The target is THO complex subunit 3 from Hypocreales.

Target sequence: MPLSSHQQSMQTNQVAFCFSGTKIFLTTSEGRIRILSYPDFRPLLTQPQGGQDHEFMLSGHTSSCLTVEMQPTARYLATGGSDSIIALWDTSDWVCQRTLTRMTGPVRSISFTFDGSYIVGGSDEGNGLEVSHVETGEHVHTFKTAGSSPVVAWAPTRYCLAYSDLGILRIVGVDVDRK

Starting minibinder: GSFVESMEDFLDFIEEGDALVLVVNAKDLGDDDDDDDFKFKLKADDDDDDDDDIVKEAAELIKEFFKANKQLAKFMAKQAKRNGYVRIEVIPPR

The two are predicted to dock like this:
């Protein structure tokens, strides 16, 4: 069942697909994440007692959810919010398995390494990029930044990181001797 | 070529030394109506062959990132519109 018969709107900040293209994830300004089937846009529903279903949403962020990213190995969906939290949701049951809490500003972007083992978030506030191991939650490294670093991206094929820092693009881990 | 095979090796290769500085003029970034690949021109003031090789590798890597990450491509386009160019710093391992 939809949320209401005449109003189903929430403000959406970002949209992402699962890798098979059969699901779409919508982050919302209130902090929840919608899960819809694609291409028919049917919401995932709960099965409450009494026979009526309500839209199931990922609930955990205490403020706007700004970004969403699928782990390459498809075990976790990562979401990042204005609450400075990265949440990792298990795609098999949608339980929040882990939160990453070292960031101090809004999570504007998220990137997994190509093998899904490590994760980093970008923020327009703070002075560091915090790299964590996905399965354990352990902090691995802090890249010092001069300021706003809202965009982060791991390379799709290797351990190489691109990030913004005050309007400069930095790329770390380049191996220039290639054969 | 040599690839970094683990996060531990990657962290061992991180350096804070001098960076290769690339300035990409806005006109050298691709339009949305062009083909799927960004057209990307890198100009260096030096005429050294070693600088040419590292610039070519950096260009290929940047294209790889743009293809894989639309947020990064949008960031670059935004900087190019604001400034007429984008500054890129590539930090090679030691």
């Amino acid at each position: 069942m939809p949320l209401s018969s005449h109003q189903q709107s929430m403000q959406t900040n970002q949209v992402a697909f699962c890798f098979s293209g059969t699901k779409i994830f919508l982050t919302t300004s209130e902090g929840r994440i919608r899960i819809l089937s694609y291409p028919d846009f049917r919401p995932l529903l709960t099965q409450p007692q009494g026979g009526q279903d309500h839209e199931f949403m990922l609930s955990g962020h205490t403020s706007s959810c700004l970004t969403v990213e699928m782990q390459p190995t498809a075990r976790y969906l990562a979401t990042g919010g204005s609450d400075s939290i990265i949440a990792l949701w298990d795609t098999s049951d949608w339980v929040c398995q882990r939160t990453l809490t070292r960031m101090t500003g809004p999570v504007r972007s998220i990137s997994f390494t190509f093998d899904g083992s490590y994760i980093v978030g970008g923020s327009d506030e703070g002075n560091g990029l915090e790299v964590s191991h996905v399965e354990t939650g352990e902090h691995v490294h802090t890249f010092k930044t001069a300021g706003s670093s809202p965009v982060v991206a791991w390379a799709p094929t290797r351990y190489c990181l691109a990030y913004s820092d005050l309007g400069i693009l930095r790329i770390v881990g380049v191996d220039v001797d290639r054969k | 070529g040599s690839f970094v095979e683990s996060m531990e090796d990657f962290l061992d290769f991180i350096e804070e030394g001098d960076a290769l500085v690339l300035v990409v003029n806005a006109k050298d970034l691709g339009d949305d109506d062009d083909d799927d690949d960004f057209k990307f021109k890198l100009k260096a003031d030096d005429d050294d062959d070693d600088d040419d090789d590292i610039v070519k590798e950096a260009a290929e890597l940047i294209k790889e990132f743009f293809k894989a990450n639309k947020q990064l491509a949008k960031f670059m386009a935004k900087q190019a519109k604001r400034n007429g160019y984008v500054r890129i710093e590539v930090i090679p391992p030691r």

All structures and outcomes here are computational predictions, not measurements.

## Variant 1

Tyrosine in place of the binder's Gly1, with aspartate in place of Leu72, is expected to weaken binding greatly. Gly1 has no stable contact, whereas Leu72, in helix 3, rests against target Val151 and Leu169. The variant cannot be placed reliably on the target. Burying a charge in that hydrophobic patch is a plausible cause, though the substitutions are not tested separately.

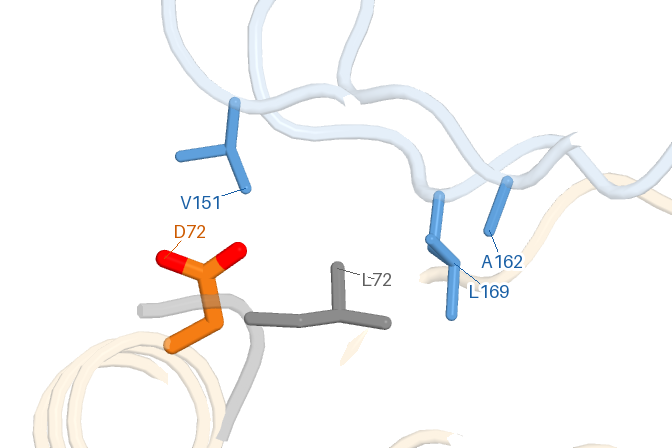
Aspartate (orange) in place of Leu72 (gray), overlaid on the earlier design's pose, with target Val151, Ala162 and Leu169 (blue). Only one of the repeated predictions is pictured each time, with dashes for its possible hydrogen bonds; the description keeps to bonds found in a majority of the models.

## Variant 2

Relative to the template, the best design so far, the variant with lysine in place of Gln71 is predicted to bind about the same. This helix 3 glutamine only grazes target Gln14, Arg108, Ser109 and Val151. Lysine makes a hydrogen bond to target Thr67, while binder Val4 loses target Tyr159. The starting design remains the template.

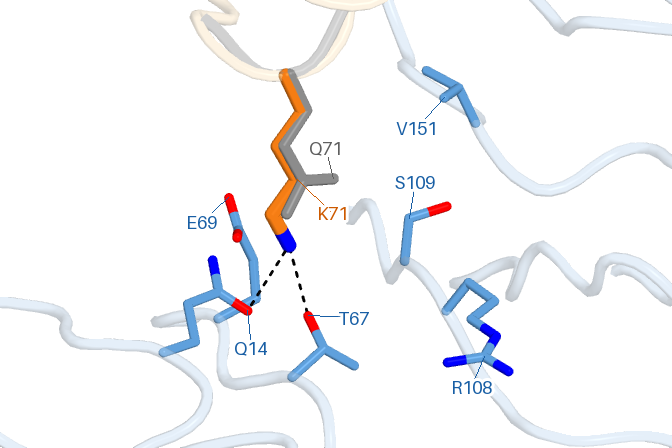
Lysine in place of Gln71, with target Gln14, Thr67, Arg108, Ser109 and Val151.

## Variant 3

On this prediction, arginine in place of Phe3 and glutamate in place of Asp18 would make binding stronger. Both sit in loops, and position 18 has no lasting contact either way. Phe3 lies against target Arg158, whereas arginine forms a salt bridge and a backbone hydrogen bond with target Asp175.

Binder Glu57 now pairs with target Arg158, and binder Phe13 reaches target Gly173 and Val174, although binder Val4 and Pro93 lose contacts. The new charge pairs may explain the gain. Both substitutions enter the template.

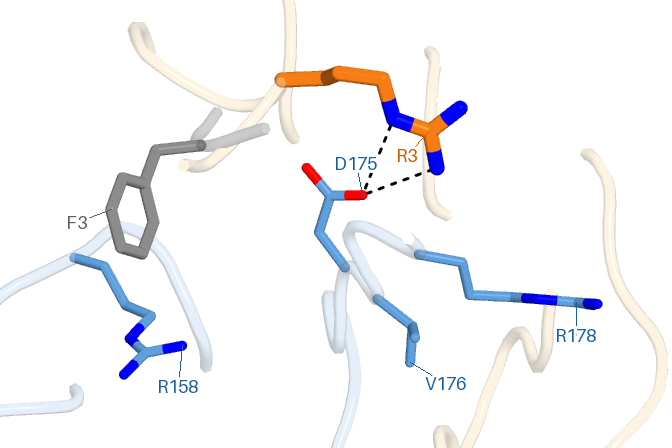
Arginine in place of Phe3, with target Arg158, Asp175, Val176 and Arg178.

## Variant 4

Aspartate in place of Phe75, with valine in place of Arg94, is predicted to make a looser binder than the template. From helix 3, Phe75 covers target Val151, Ser164 and Gly167, while the small, charged aspartate only brushes Val151. The terminal valine gives up arginine's contact with target Arg178, and binder Glu57 loses its salt bridge. Lost aromatic cover could be responsible, but so could these other changes. Neither substitution is kept.

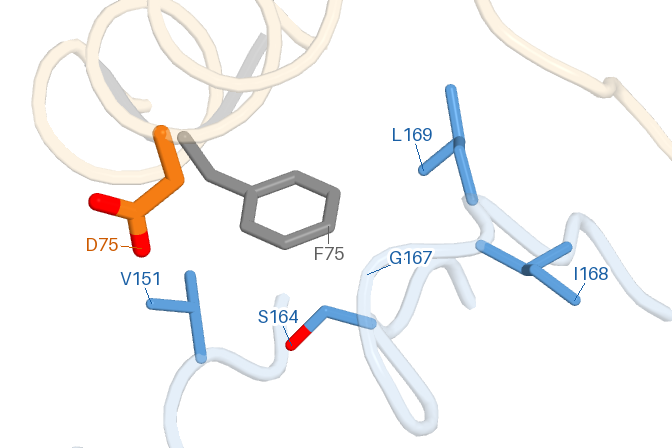
Aspartate in place of Phe75, with target Val151, Ser164, Gly167 and Leu169.

## Variant 5

With isoleucine in place of Phe65 and leucine in place of Val86, the binder is expected to bind more tightly. Phe65, in helix 2, spans target Ala153 to Ala155 and Cys160 to Ala162; isoleucine keeps only Ala155 and Ala162. In strand 2, leucine reaches target Leu169, where valine had no stable contact.

Binder Ile62 and Phe66 also gain that target leucine as binder Leu72 leaves it, and binder Ala58 meets target Val174. The pair may let the hydrophobic face settle into a better fit. Both join the template.

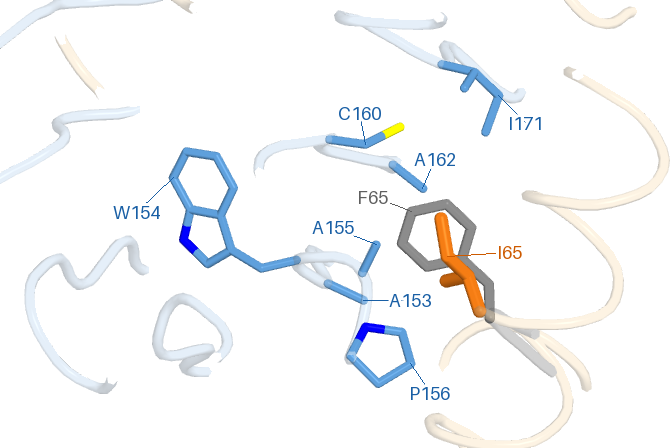
Isoleucine in place of Phe65, with target Ala153, Trp154, Ala155, Cys160 and Ala162.

## Variant 6

In the model, tryptophan in place of Gln79 and arginine in place of Glu89 appear to impair binding to the target. In helix 3, tryptophan keeps glutamine's contact with target Gly167, adding a hydrogen bond to its backbone and a contact with target Leu166. In strand 2, arginine preserves the backbone bonds to target Leu169 and Ile171, but turns a salt bridge with target Arg170 into a meeting of like charges. Repulsion plausibly outweighs the added packing, and the template stands.

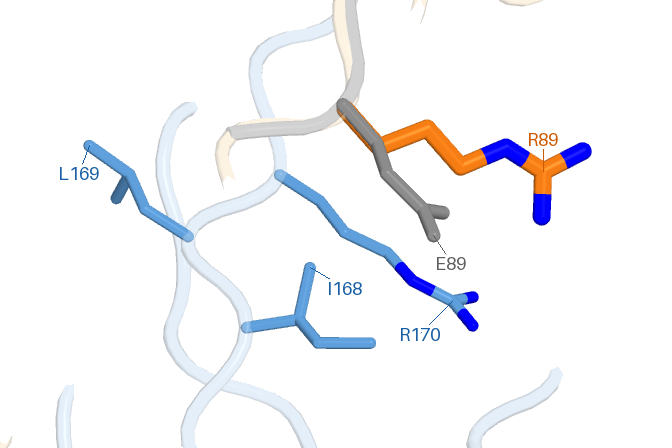
Arginine in place of Glu89, with target Ile168, Leu169 and Arg170.

## Variant 7

Lysine in place of Gln71, now on the updated template, is expected to leave binding essentially as is. Both long, polar side chains hydrogen-bond to the backbone of target Arg108 and lean on target Val151, which suggests they are interchangeable. Binder Asp53 gains a salt bridge with target Lys179, while binder Phe13 and Ala58 lose target Val174. Glutamine stays.

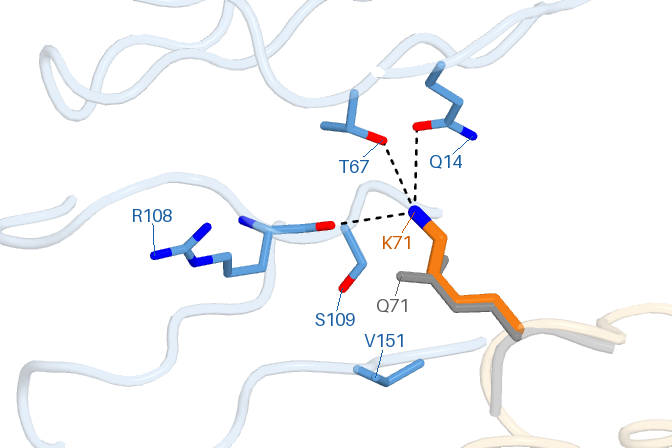
Lysine in place of Gln71, with target Arg108, Ser109 and Val151.

## Variant 8

Compared with the template, the variant with glutamate in place of Gly1 and tyrosine in place of Arg87 is predicted to bind about the same. Position 1 only skims target Asp177 either way. In strand 2, tyrosine retains arginine's packing on target Ile168 and its backbone bond to target Leu169, neither of which needs a positive charge. The pair is not adopted.

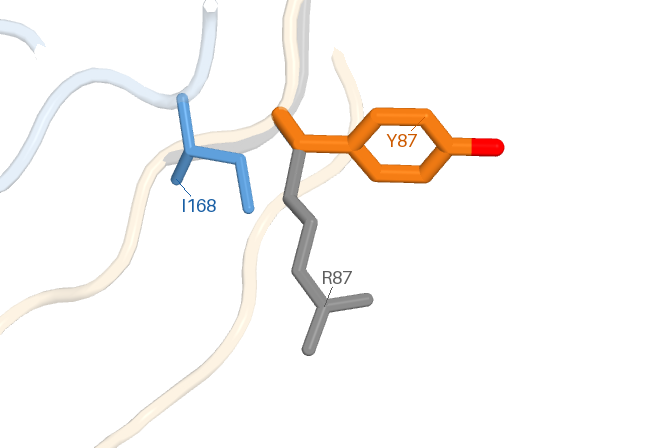
Tyrosine in place of Arg87, with target Ile168.

## Variant 9

As predicted here, tyrosine in place of Ile62 and phenylalanine in place of Arg87 would make binding much weaker. Ile62, in helix 2, contacts target Leu169 and Ile171; tyrosine keeps only Leu169. Phe87 holds the backbone bond but loses target Ile168, and binder Ala58 and Leu72 lose target Val174 and Ala162, respectively. Since position 87 has already accepted an aromatic ring, crowding by Tyr62 is the likelier cause. Both are discarded.

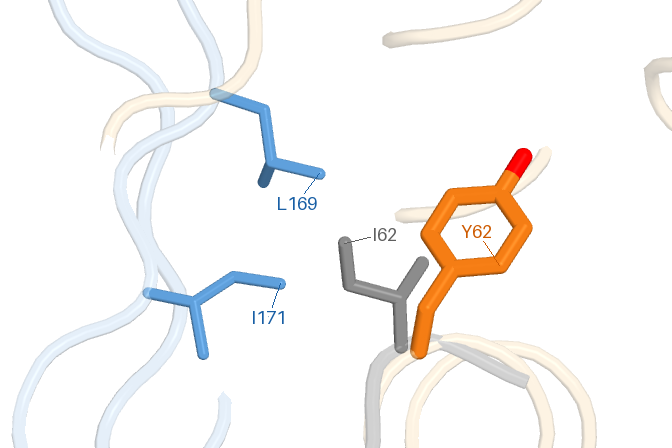
Tyrosine in place of Ile62, with target Leu169 and Ile171.

## Variant 10

Glutamate in place of Gln79 is predicted to make the binder neither tighter nor looser. The similarly shaped side chains both rest on target Gly167, where the added charge seems unimportant. Gln79 remains.

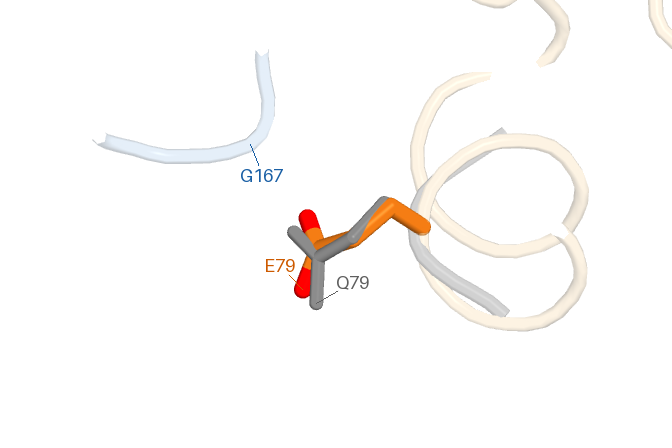
Glutamate in place of Gln79, with target Gly167.

## Variant 11

With glutamate in place of Asp53 and isoleucine in place of Leu61, the binder is expected to bind about as tightly. Both lie in helix 2. Glutamate eases away from target Val176, while isoleucine keeps leucine's contacts with target Arg158 and Val174 and adds target Cys160. Each preserves its position's chemistry, and neither is carried forward.

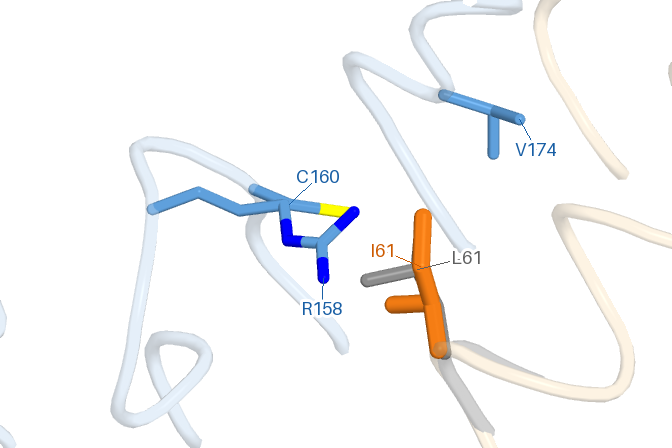
Isoleucine in place of Leu61, with target Arg158, Cys160 and Val174.

## Variant 12

Glutamine in place of Glu5 appears to have no real effect on predicted binding. This loop position hardly reaches target Tyr159 with either residue, so its charge probably matters little. The template is unchanged.

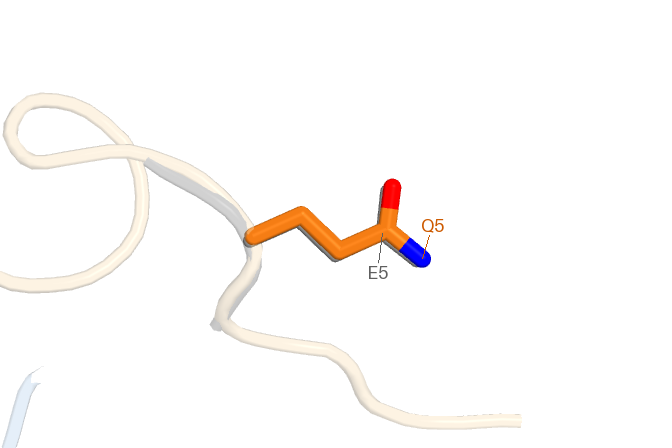
Glutamine in place of Glu5, with no target residue close enough to draw.

## Variant 13

Aspartate in place of Ser6, with methionine in place of Ile91, is expected to leave binding much as it is. Loop position 6 stays at the fringe of target Tyr159. In strand 2, methionine repeats isoleucine's backbone bond to target Ile171 and its hydrophobic contact with target Val172. Neither is kept.

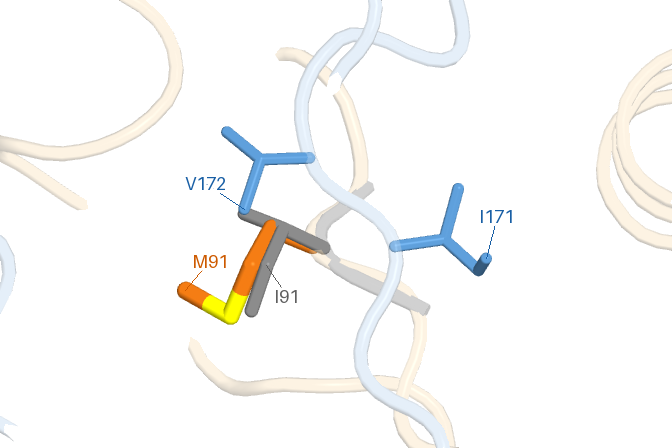
Methionine in place of Ile91, with target Ile171 and Val172.

## Variant 14

Relative to the template, the variant with leucine in place of Pro93 is predicted to bind better. In the terminal loop, proline only skirts target Val174 and Val176. Leucine lies against target Gly173 and Asp175 and makes a backbone hydrogen bond with target Val174, as binder Ile91 now does too.

Proline has no amide hydrogen and restricts the backbone, so replacing it plausibly lets the strand pairing extend. The gain comes despite binder Phe13 losing target Gly173 and Val174, and binder Val4 losing its bond to target Asp175. Leu93 enters the template.

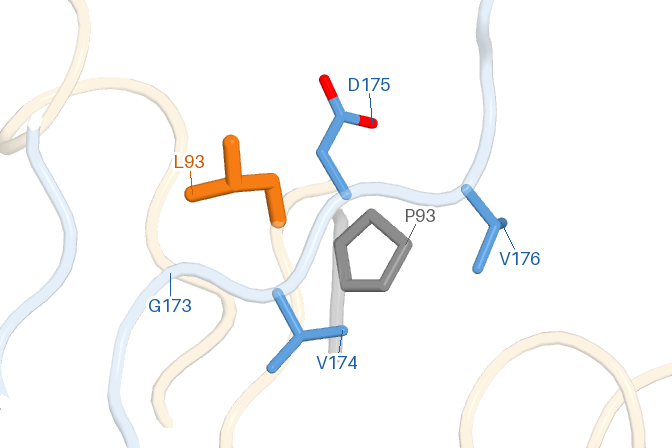
Leucine in place of Pro93, with target Gly173, Val174, Asp175 and Val176.

## Variant 15

On this prediction, arginine in place of Glu8 and leucine in place of Ile88 would make binding little different. Position 8, in helix 1, loses only a glancing contact with target Tyr118. In strand 2, leucine covers target Leu169 as its isomer does. The template stands.

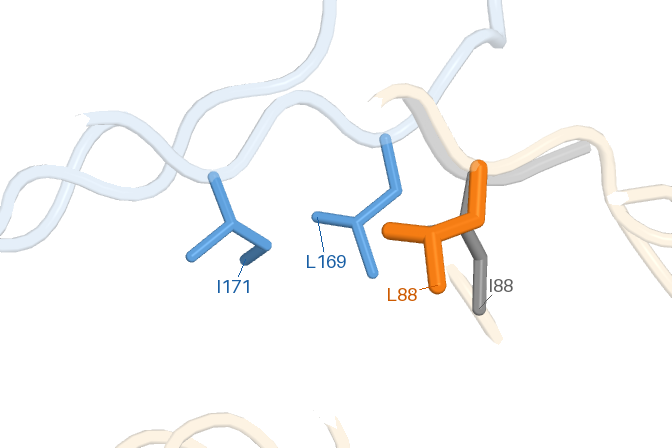
Leucine in place of Ile88, with target Leu169 and Ile171.

## Variant 16

Threonine in place of Ile62 is predicted to leave the binder about as tight as the template. The smaller branched side chain keeps target Ile171 but loses target Leu169, while binder Ile88 also reaches target Ile171, perhaps compensating. This site seems to tolerate less bulk more readily than more. Isoleucine stays.

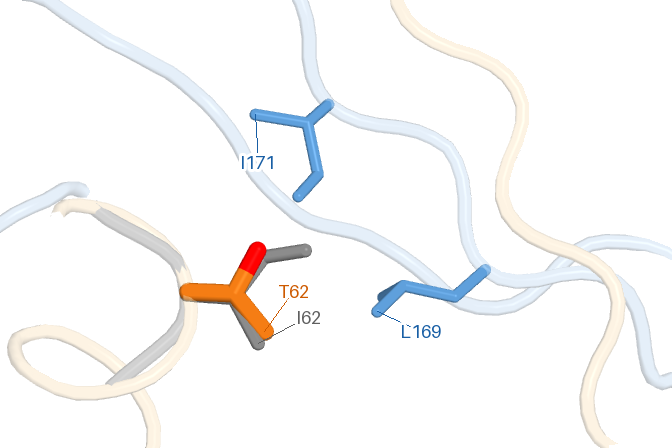
Threonine in place of Ile62, with target Leu169 and Ile171.

## Variant 17

With glutamate in place of Asp51 and glutamine in place of Glu57, the binder is expected to bind about as tightly. Both sit in helix 2, where position 51 has no stable contact. Glu57 rests on target Val174 and has no salt bridge in this template, so little seems lost when glutamine merely brushes that region. Neither is adopted.

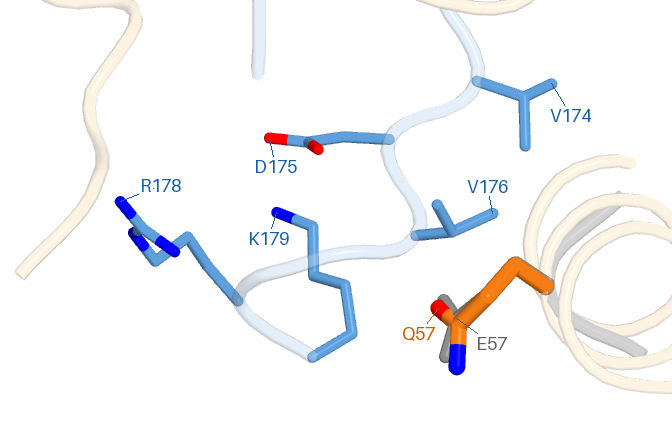
Glutamine in place of Glu57, with target Val174, Asp175 and Val176.

## What the predictions favor

The best design is variant 14, carrying Arg3, Glu18, Ile65, Leu86 and Leu93. Its interface is modelled with confidence, and it is predicted to bind far better than the start.

Final sequence: GSRVESMEDFLDFIEEGEALVLVVNAKDLGDDDDDDDFKFKLKADDDDDDDDDIVKEAAELIKEIFKANKQLAKFMAKQAKRNGYLRIEVIPLR

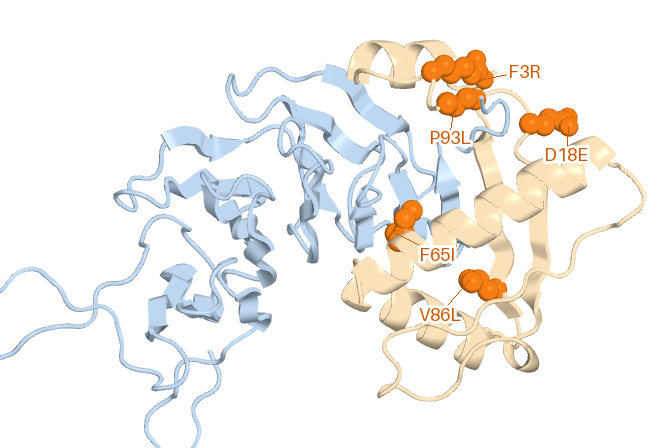
The final complex, with the target pale blue, the binder pale orange and side chains that differ from the start as orange spheres.

The predictions favor a binder strand that pairs with the target backbone from Leu169 to Val174, through binder positions 87, 89, 91 and 93. Leucine suits position 93 better than proline.

Hydrophobic side chains support this pairing. Binder Ile62, Phe66, Leu86 and Ile88 gather around target Leu169, Ile65 meets target Ala155 and Ala162, and Leu72 and Phe75 cover target Val151. Binder Met7, Phe10 and Ile14, never varied, cover a patch including target Tyr118, Phe143, Trp154, Tyr159 and Val172.

Complementary charges also appear favored: arginine at binder position 3 for target Asp175, and glutamate at 89 for target Arg170. Binder positions 5, 71 and 79 accept similar polar residues. The changes to avoid, each inferred from a paired substitution, are aspartate at 72 or 75, a bulky ring at 62 and a positive charge at 89.